Student: The target is a MarR family transcriptional regulator from a Gemmatimonadales bacterium.

Target sequence: MHKDSERFIERMGLQFETDGLPRTAGRIMGLLLLREAPLSLDDISGELGVSKGSSSTNCRLLESGGWAERVSRRGDRRDFYQVAPDMALRSLDAAQTRIKSLLALLDDALESLPAELETGRRRIRAVGDFHRFLVSELQDIMERWARIESAPAESGSDLGEGSHD

Starting minibinder: MSEDSFSPEDRELIRRFRRLARRRAREVLRDRVIRSKEEFEDVMYDIFDEVFNEVAGDRDPSADVYYYAVQLHMPDMPEIYEEVRRRR

Predicted structure:
Amino acid sequence: MHKDSERFIERMGLQFETDGLPRTAGRIMGLLLLREAPLSLDDISGELGVSKGSSSTNCRLLESGGWAERVSRRGDRRDFYQVAPDMALRSLDAAQTRIKSLLALLDDALESLPAELETGRRRIRAVGDFHRFLVSELQDIMERWARIESAPAESGSDLGEGSHD
Amino acid sequence: MSEDSFSPEDRELIRRFRRLARRRAREVLRDRVIRSKEEFEDVMYDIFDEVFNEVAGDRDPSADVYYYAVQLHMPDMPEIYEEVRRRR
Repeated sequence: MHKDSERFIERMGLQFETDGLPRTAGRIMGLLLLREAPLSLDDISGELGVSKGSSSTNCRLLESGGWAERVSRRGDRRDFYQVAPDMALRSLDAAQTRIKSLLALLDDALESLPAELETGRRRIRAVGDFHRFLVSELQDIMERWARIESAPAESGSDLGEGSHD
Repeated sequence: MSEDSFSPEDRELIRRFRRLARRRAREVLRDRVIRSKEEFEDVMYDIFDEVFNEVAGDRDPSADVYYYAVQLHMPDMPEIYEEVRRRR
């Protein structure tokens, strides 16, 4: 492995750790970004010097976050992992889902907490209002990004300043 | 993620995972010398993987079920590490 690749992988690990995620998950994410083909758990374990169980655990965490995708290879029963092909949309969707879970928790709290907790209930409503706004904005962002990625390039091709050289 | 978002079958899997992972960690770590935080985390992730596969059996639960089950143990890991470290 090249020294610059190793540095990138280690920096990805530190970035994940800063964000409250496992360092090994970040190192795996960095490795997957650099590889052209899907990697087995044994490949990941060997490349990073971590146990196979650690590779398995962290790959499933990356999958849940929308950053990685589990894939099959024809004729091979092992699990392989690669960068999710639509990582931007998948990771935004995962984040939105977690925010919706928080909103459900807050709504349940407003139904069950004592009415005399006026300040706390007001704070909970304010947190809920902000996160409801955030869910709506994330939905708009995902829809706009999907349109950008699916925009056809056919017009450019037909106009291809291209002489046929 | 709220436990209410999972099927009853997945919730039972998560409960079994929680109990078995806790018991397995005590057994594996009882006499083991752990030399670093990174070694400890590797051991714990091995336990989580082994236990999850055991409770899942032939099923293939989603990554969300797996993440939620493991996440329930994350707050306990620093305290467990300090306890194991002190036995050296």

Every structure and binding outcome here is computed rather than measured.

Does changing the binder's Asp42 to Lys, Asp49 to Arg and Asp60 to Trp weaken or strengthen its grip?

Tutor: It greatly weakens the predicted grip, so the starting design remains the current lead. Asp42 hydrogen-bonds to target Ser51 and Ser54, Asp49 to target Ser56, and loop residue Asp60 forms a salt bridge with target Arg70. The variant has no reliable placement. Losing these carboxylates probably matters, though their effects cannot be separated.

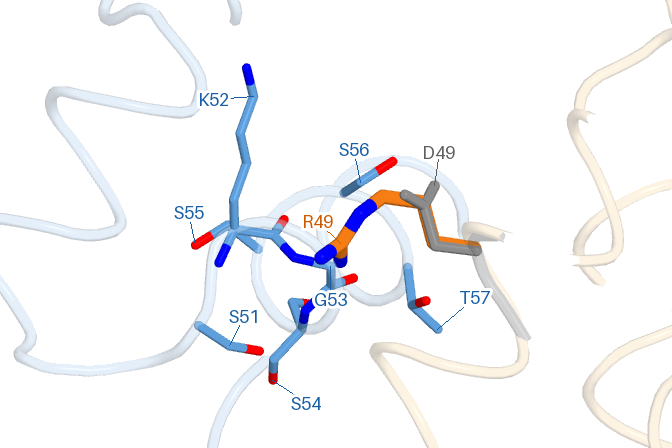
Asp49 to Arg is overlaid on the earlier pose, old side chain gray and new orange, with target residues including Gly53 and Ser56 in blue. Here and below, any dashes link polar atoms that lie close in one sampled model; the text follows the consensus of the predictions, so the two can differ.

Student: What consequence does Phe52 to Trp have?

Tutor: Essentially none for predicted binding, so it is not kept. Phe52, in binder helix 2, has no consistent target contact here, and the larger ring only grazes target Arg60.

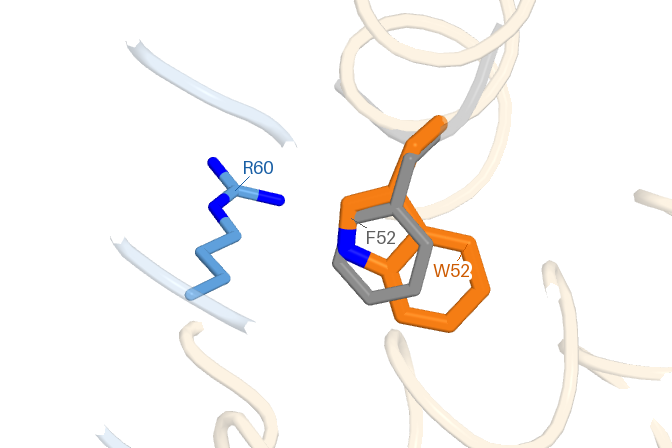
Phe52 to Trp is shown with target Arg60.

Student: Which binds more tightly, the current lead or a variant with Tyr45 to Phe and Ala56 to Lys?

Tutor: They look equivalent in the predictions, and the lead stays. Either ring at binder position 45 rests against target Ser54 and Thr57, with Phe also reaching Pro22. Position 56, further along helix 2, makes no lasting contact either way.

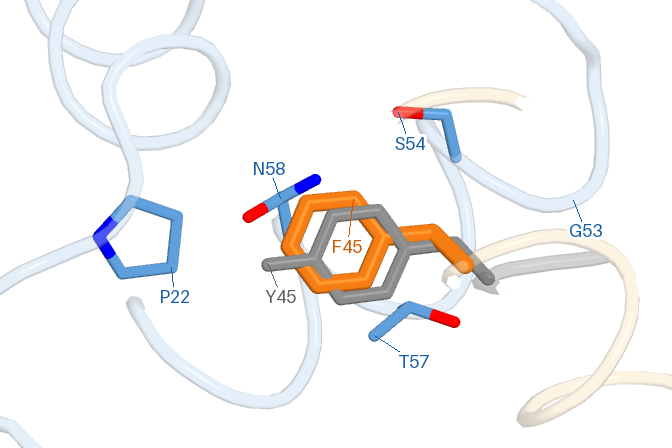
Tyr45 to Phe is shown with target Pro22, Ser54 and Thr57.

Student: How does Tyr66 to Phe change binding?

Tutor: It boosts predicted binding, and this variant becomes the current lead. Tyr66, in binder helix 3, lies against target Thr57 and Arg60 and hydrogen-bonds to Thr57. Phe gives up that bond, keeps the packing and adds target Leu61, suggesting that this spot suits a nonpolar side chain.

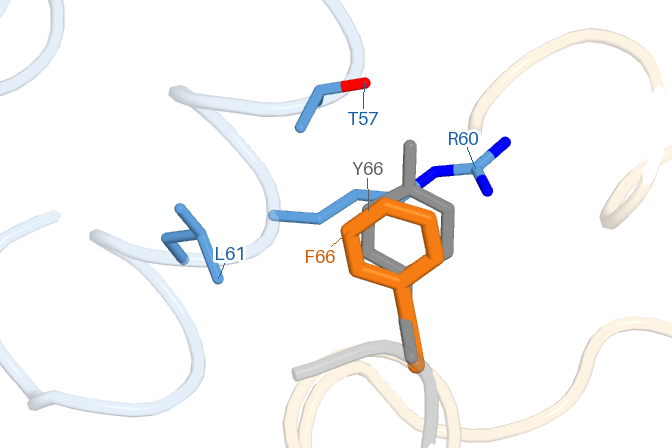
Tyr66 to Phe is shown with target Thr57, Arg60 and Leu61.

Student: Does Asp49 to Leu leave binding unchanged?

Tutor: No, predicted binding drops sharply, so Asp stays. In the current lead it sits against target Gly53, hydrogen-bonds to Ser56 and pairs with the charge of Arg60. Leucine is similar in size but can make neither polar interaction, which may explain why no dependable binding arrangement emerges.

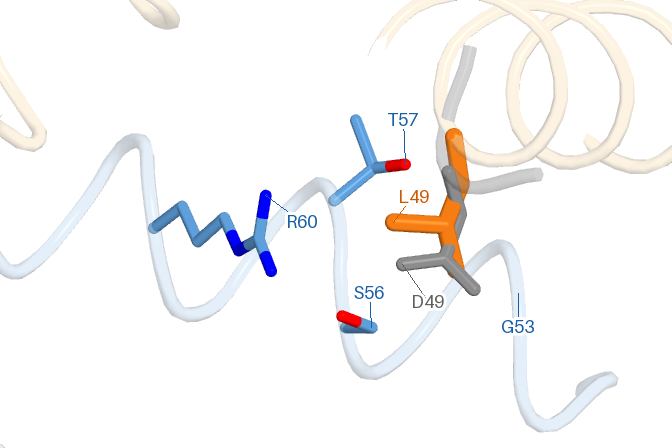
Asp49 to Leu is shown with target Gly53, Ser56 and Arg60.

Student: Do Ser5 to Ala and Ala63 to Gly loosen or tighten the grip?

Tutor: They loosen the modelled grip, and neither is kept. Binder loop position 5 makes no steady contact. Ala63, in helix 3, nestles against target Glu63 and Ser64, whereas Gly offers only a backbone hydrogen bond to Ser64. Binder Val70 gains contact with target Leu61, but Asp49 loses its salt bridge. The missing methyl group and glycine's flexibility are plausible causes.

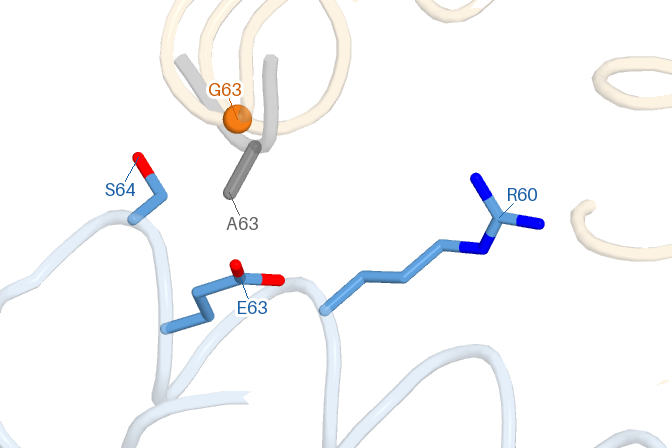
Ala63 to Gly is shown with target Arg60, Glu63 and Ser64.

Student: What follows from Asp49 to Glu, Asp60 to Ile and Phe66 to Tyr?

Tutor: Predicted binding becomes much weaker, and the lead stands. The variant cannot be placed with confidence. Glu lengthens the acid facing target Ser56 and Arg60, Ile removes the charge facing Arg70, and Tyr undoes an earlier gain; any could contribute.

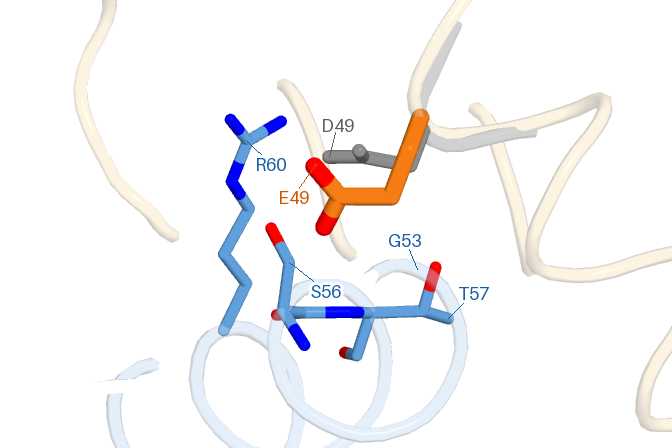
Asp49 to Glu is overlaid on the earlier pose with target Gly53, Ser56 and Arg60.

Student: Compare the current lead with a variant carrying Asp46 to Gly and Tyr67 to Trp: which binds more tightly?

Tutor: The variant is predicted to, and both substitutions carry forward. In helix 2, Asp46 hydrogen-bonds to target Ser51 and the Gly53 backbone, while Gly merely brushes Gly53 and Ser54. Binder Asp49 gains a backbone hydrogen bond to target Thr57. In helix 3, Trp67 retains target Leu61 and Ser64 and exchanges Arg98 for Leu21. The larger ring may cover those leucines better, but neither substitution is tested alone.

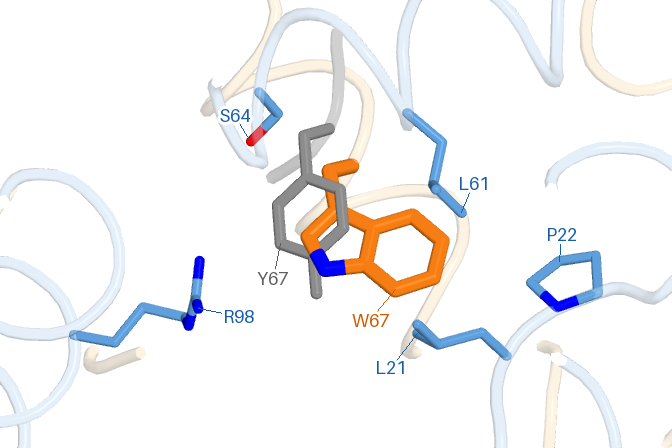
Tyr67 to Trp is shown with target Leu21, Leu61, Ser64 and Arg98.

Student: Briefly, how do Glu38 to Asp, Tyr45 to Phe and Phe66 to Met change binding?

Tutor: They improve predicted binding, making this the current lead. In helix 2, the shorter Asp38 only skims target Arg23, where Glu forms a salt bridge. Phe45 keeps target Pro22, Ser54 and Thr57 but loses Asn58, and Met66 covers Thr57 and Arg60 as Phe does. Binder Ala63 gains contact with target Arg60, while Asp49 loses its salt bridge and Asp42 its bond to target Ser54. These contacts do not readily explain the gain.

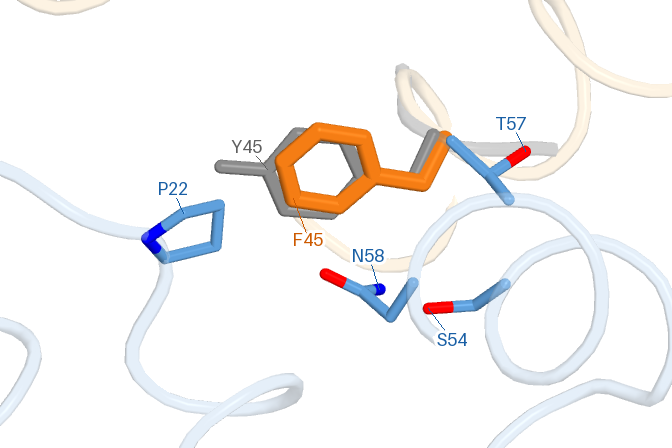
Tyr45 to Phe is shown with target Pro22, Ser54, Thr57 and Asn58.

Student: Is binding unchanged by Trp67 to Phe and Met74 to Pro?

Tutor: No, computed binding falls steeply, and both are discarded. Phe67 no longer reaches target Leu21, and Pro74 loses methionine's contact with target Pro22. Binder Lys37 also loses its salt bridge to target Glu17, although Asp42 regains target Ser54. Reduced nonpolar contact may be responsible, and proline may also distort helix 3.

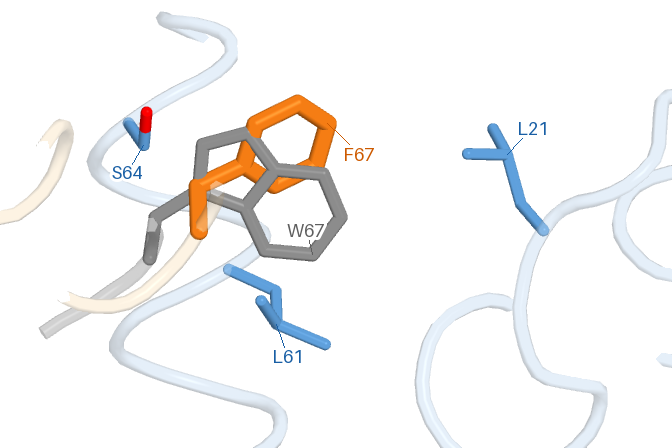
Trp67 to Phe is shown with target Leu21, Leu61 and Ser64.

Student: Does Asp42 to Glu weaken or strengthen the grip?

Tutor: It weakens the predicted grip, so Asp stays. Glu keeps the hydrogen bonds to target Ser51, bonds to Ser54 and touches Val50. Elsewhere, binder Phe45 gains target Asn58, but Met74 leaves target Pro22. Perhaps the longer side chain shifts the binder, making the added contacts a poor trade.

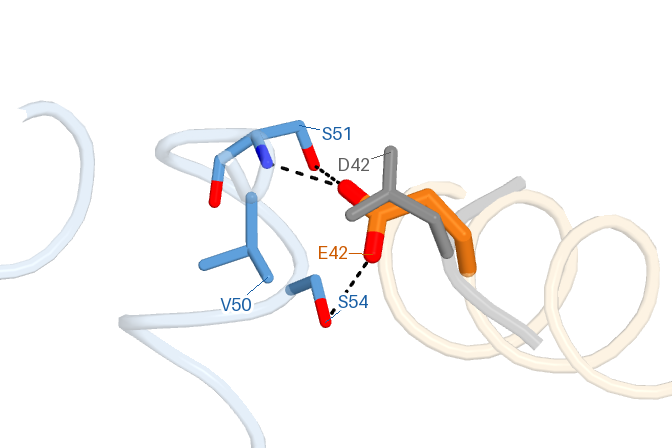
Asp42 to Glu is shown with target Val50, Ser51 and Ser54.

Student: What effect do Phe45 to Tyr, Gly46 to Asp and Trp67 to Tyr have?

Tutor: Binding is expected to be far weaker, so the lead holds. Asp46 recovers its original hydrogen bonds, but binder Asp42 swaps its bonds to target Ser51 for bonding to Ser54. Tyr45 loses target Pro22, and Tyr67 trades target Leu21 for Arg98. The restored polar contacts seem not to compensate for reduced packing on that nonpolar target loop.

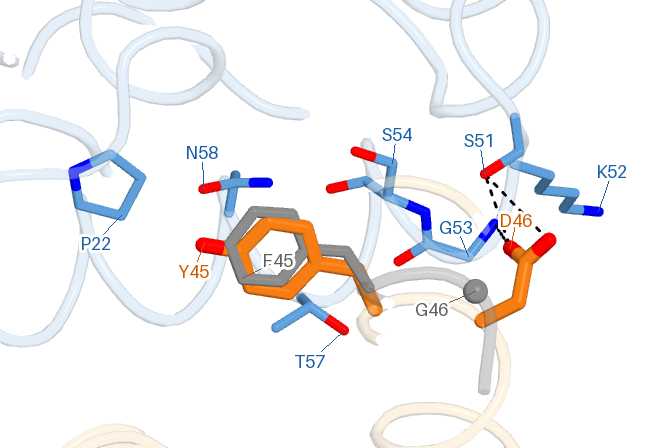
Phe45 to Tyr and Gly46 to Asp are shown with target Pro22, Ser51, Gly53 and Ser54.

Student: Which holds the target more tightly, a variant with Glu41 to Thr and Phe45 to Trp, or the current lead?

Tutor: The current lead, by a wide predicted margin. Thr41 removes a negative charge near target Glu17, and Trp45 touches the same residues as Phe. However, binder Lys37 loses its salt bridge, Asp49 its backbone bond to target Thr57, and Trp67 its contact with target Ser64. The bulkier ring may displace the binder, outweighing any relief from repulsion.

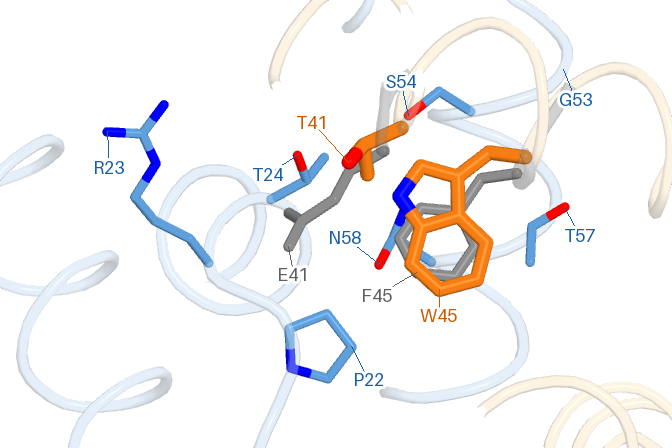
Phe45 to Trp and Glu41 to Thr are shown with target Pro22, Ser54 and Thr57.

Student: How do Phe45 to Trp and Ala63 to Tyr alter binding?

Tutor: They severely erode predicted binding and are dropped. Phe45 fits against target Pro22, Ser54 and Thr57, and Ala63 against target Arg60, Glu63 and Ser64. With both enlarged, no trustworthy complex emerges, possibly through crowding at either site.

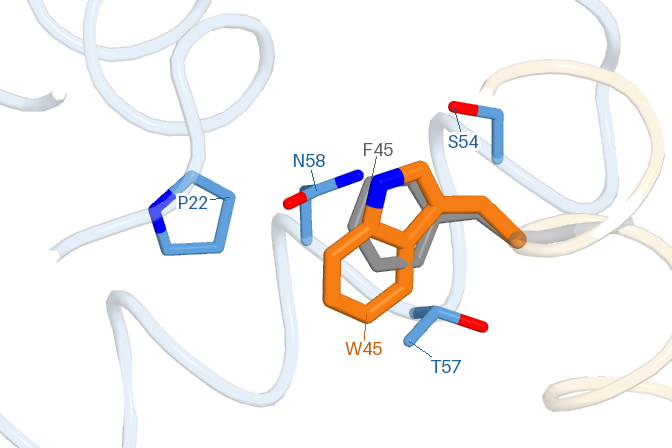
Phe45 to Trp is shown with target Pro22, Ser54, Thr57 and Asn58.

Student: Do Asp38 to Ser, Asp42 to Glu and Tyr68 to Phe leave binding as it is?

Tutor: No, modelled binding goes far down, and the lead is retained. Ser38 loses the faint contact with target Arg23, and binder position 68 engages the target in neither form. Glu42 bonds to target Thr24, Ser54 and the Ser51 backbone, but loses the Ser51 side chain. Binder Met74 again leaves target Pro22, and Lys37 loses its salt bridge. Glu42 probably contributes, though alone it costs less.

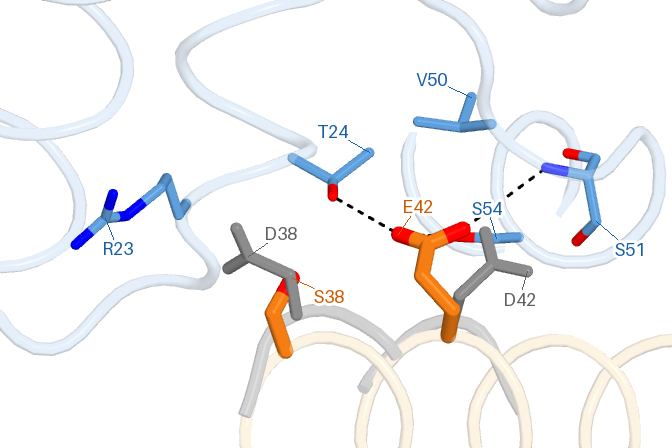
Asp42 to Glu and Asp38 to Ser are shown with target Arg23, Thr24, Ser51 and Ser54.

Student: Which design is best overall?

Tutor: The one carrying Glu38 to Asp, Tyr45 to Phe, Asp46 to Gly, Tyr66 to Met and Tyr67 to Trp. It is predicted to bind far better than the start, with a confidently modelled interface.

Final sequence: MSEDSFSPEDRELIRRFRRLARRRAREVLRDRVIRSKDEFEDVMFGIFDEVFNEVAGDRDPSADVMWYAVQLHMPDMPEIYEEVRRRR

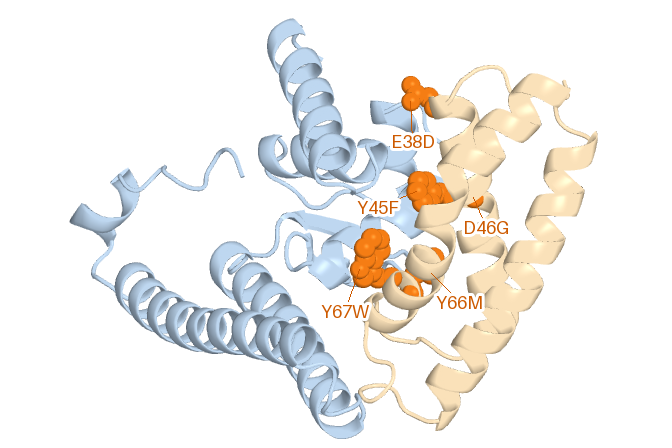
The final complex shows the target in pale blue and the binder in pale orange, with side chains that differ from the start as orange spheres.

Student: What does this target want from a binder?

Tutor: The predictions favor nonpolar packing from helices 2 and 3: Phe45 and Met74 on target Pro22, Trp67 on target Leu21 and Leu61, and Met or Phe at position 66 on target Thr57 and Arg60. They favor short acids at binder positions 42 and 49, bonding to target Ser51 and Ser56 respectively. The salt bridges from Lys37 to target Glu17 and Asp60 to target Arg70, and the small Gly46 and Ala63, also belong to the favored design, though none is tested alone.

The predictions argue against lengthening Asp42 or replacing Asp49 with Leu. Less certainly, since these substitutions come in combinations, they disfavor Trp at 45, Gly or Tyr at 63, a smaller ring at 67 and Pro at 74. Here, well-fitted packing appears to matter more than extra hydrogen bonds.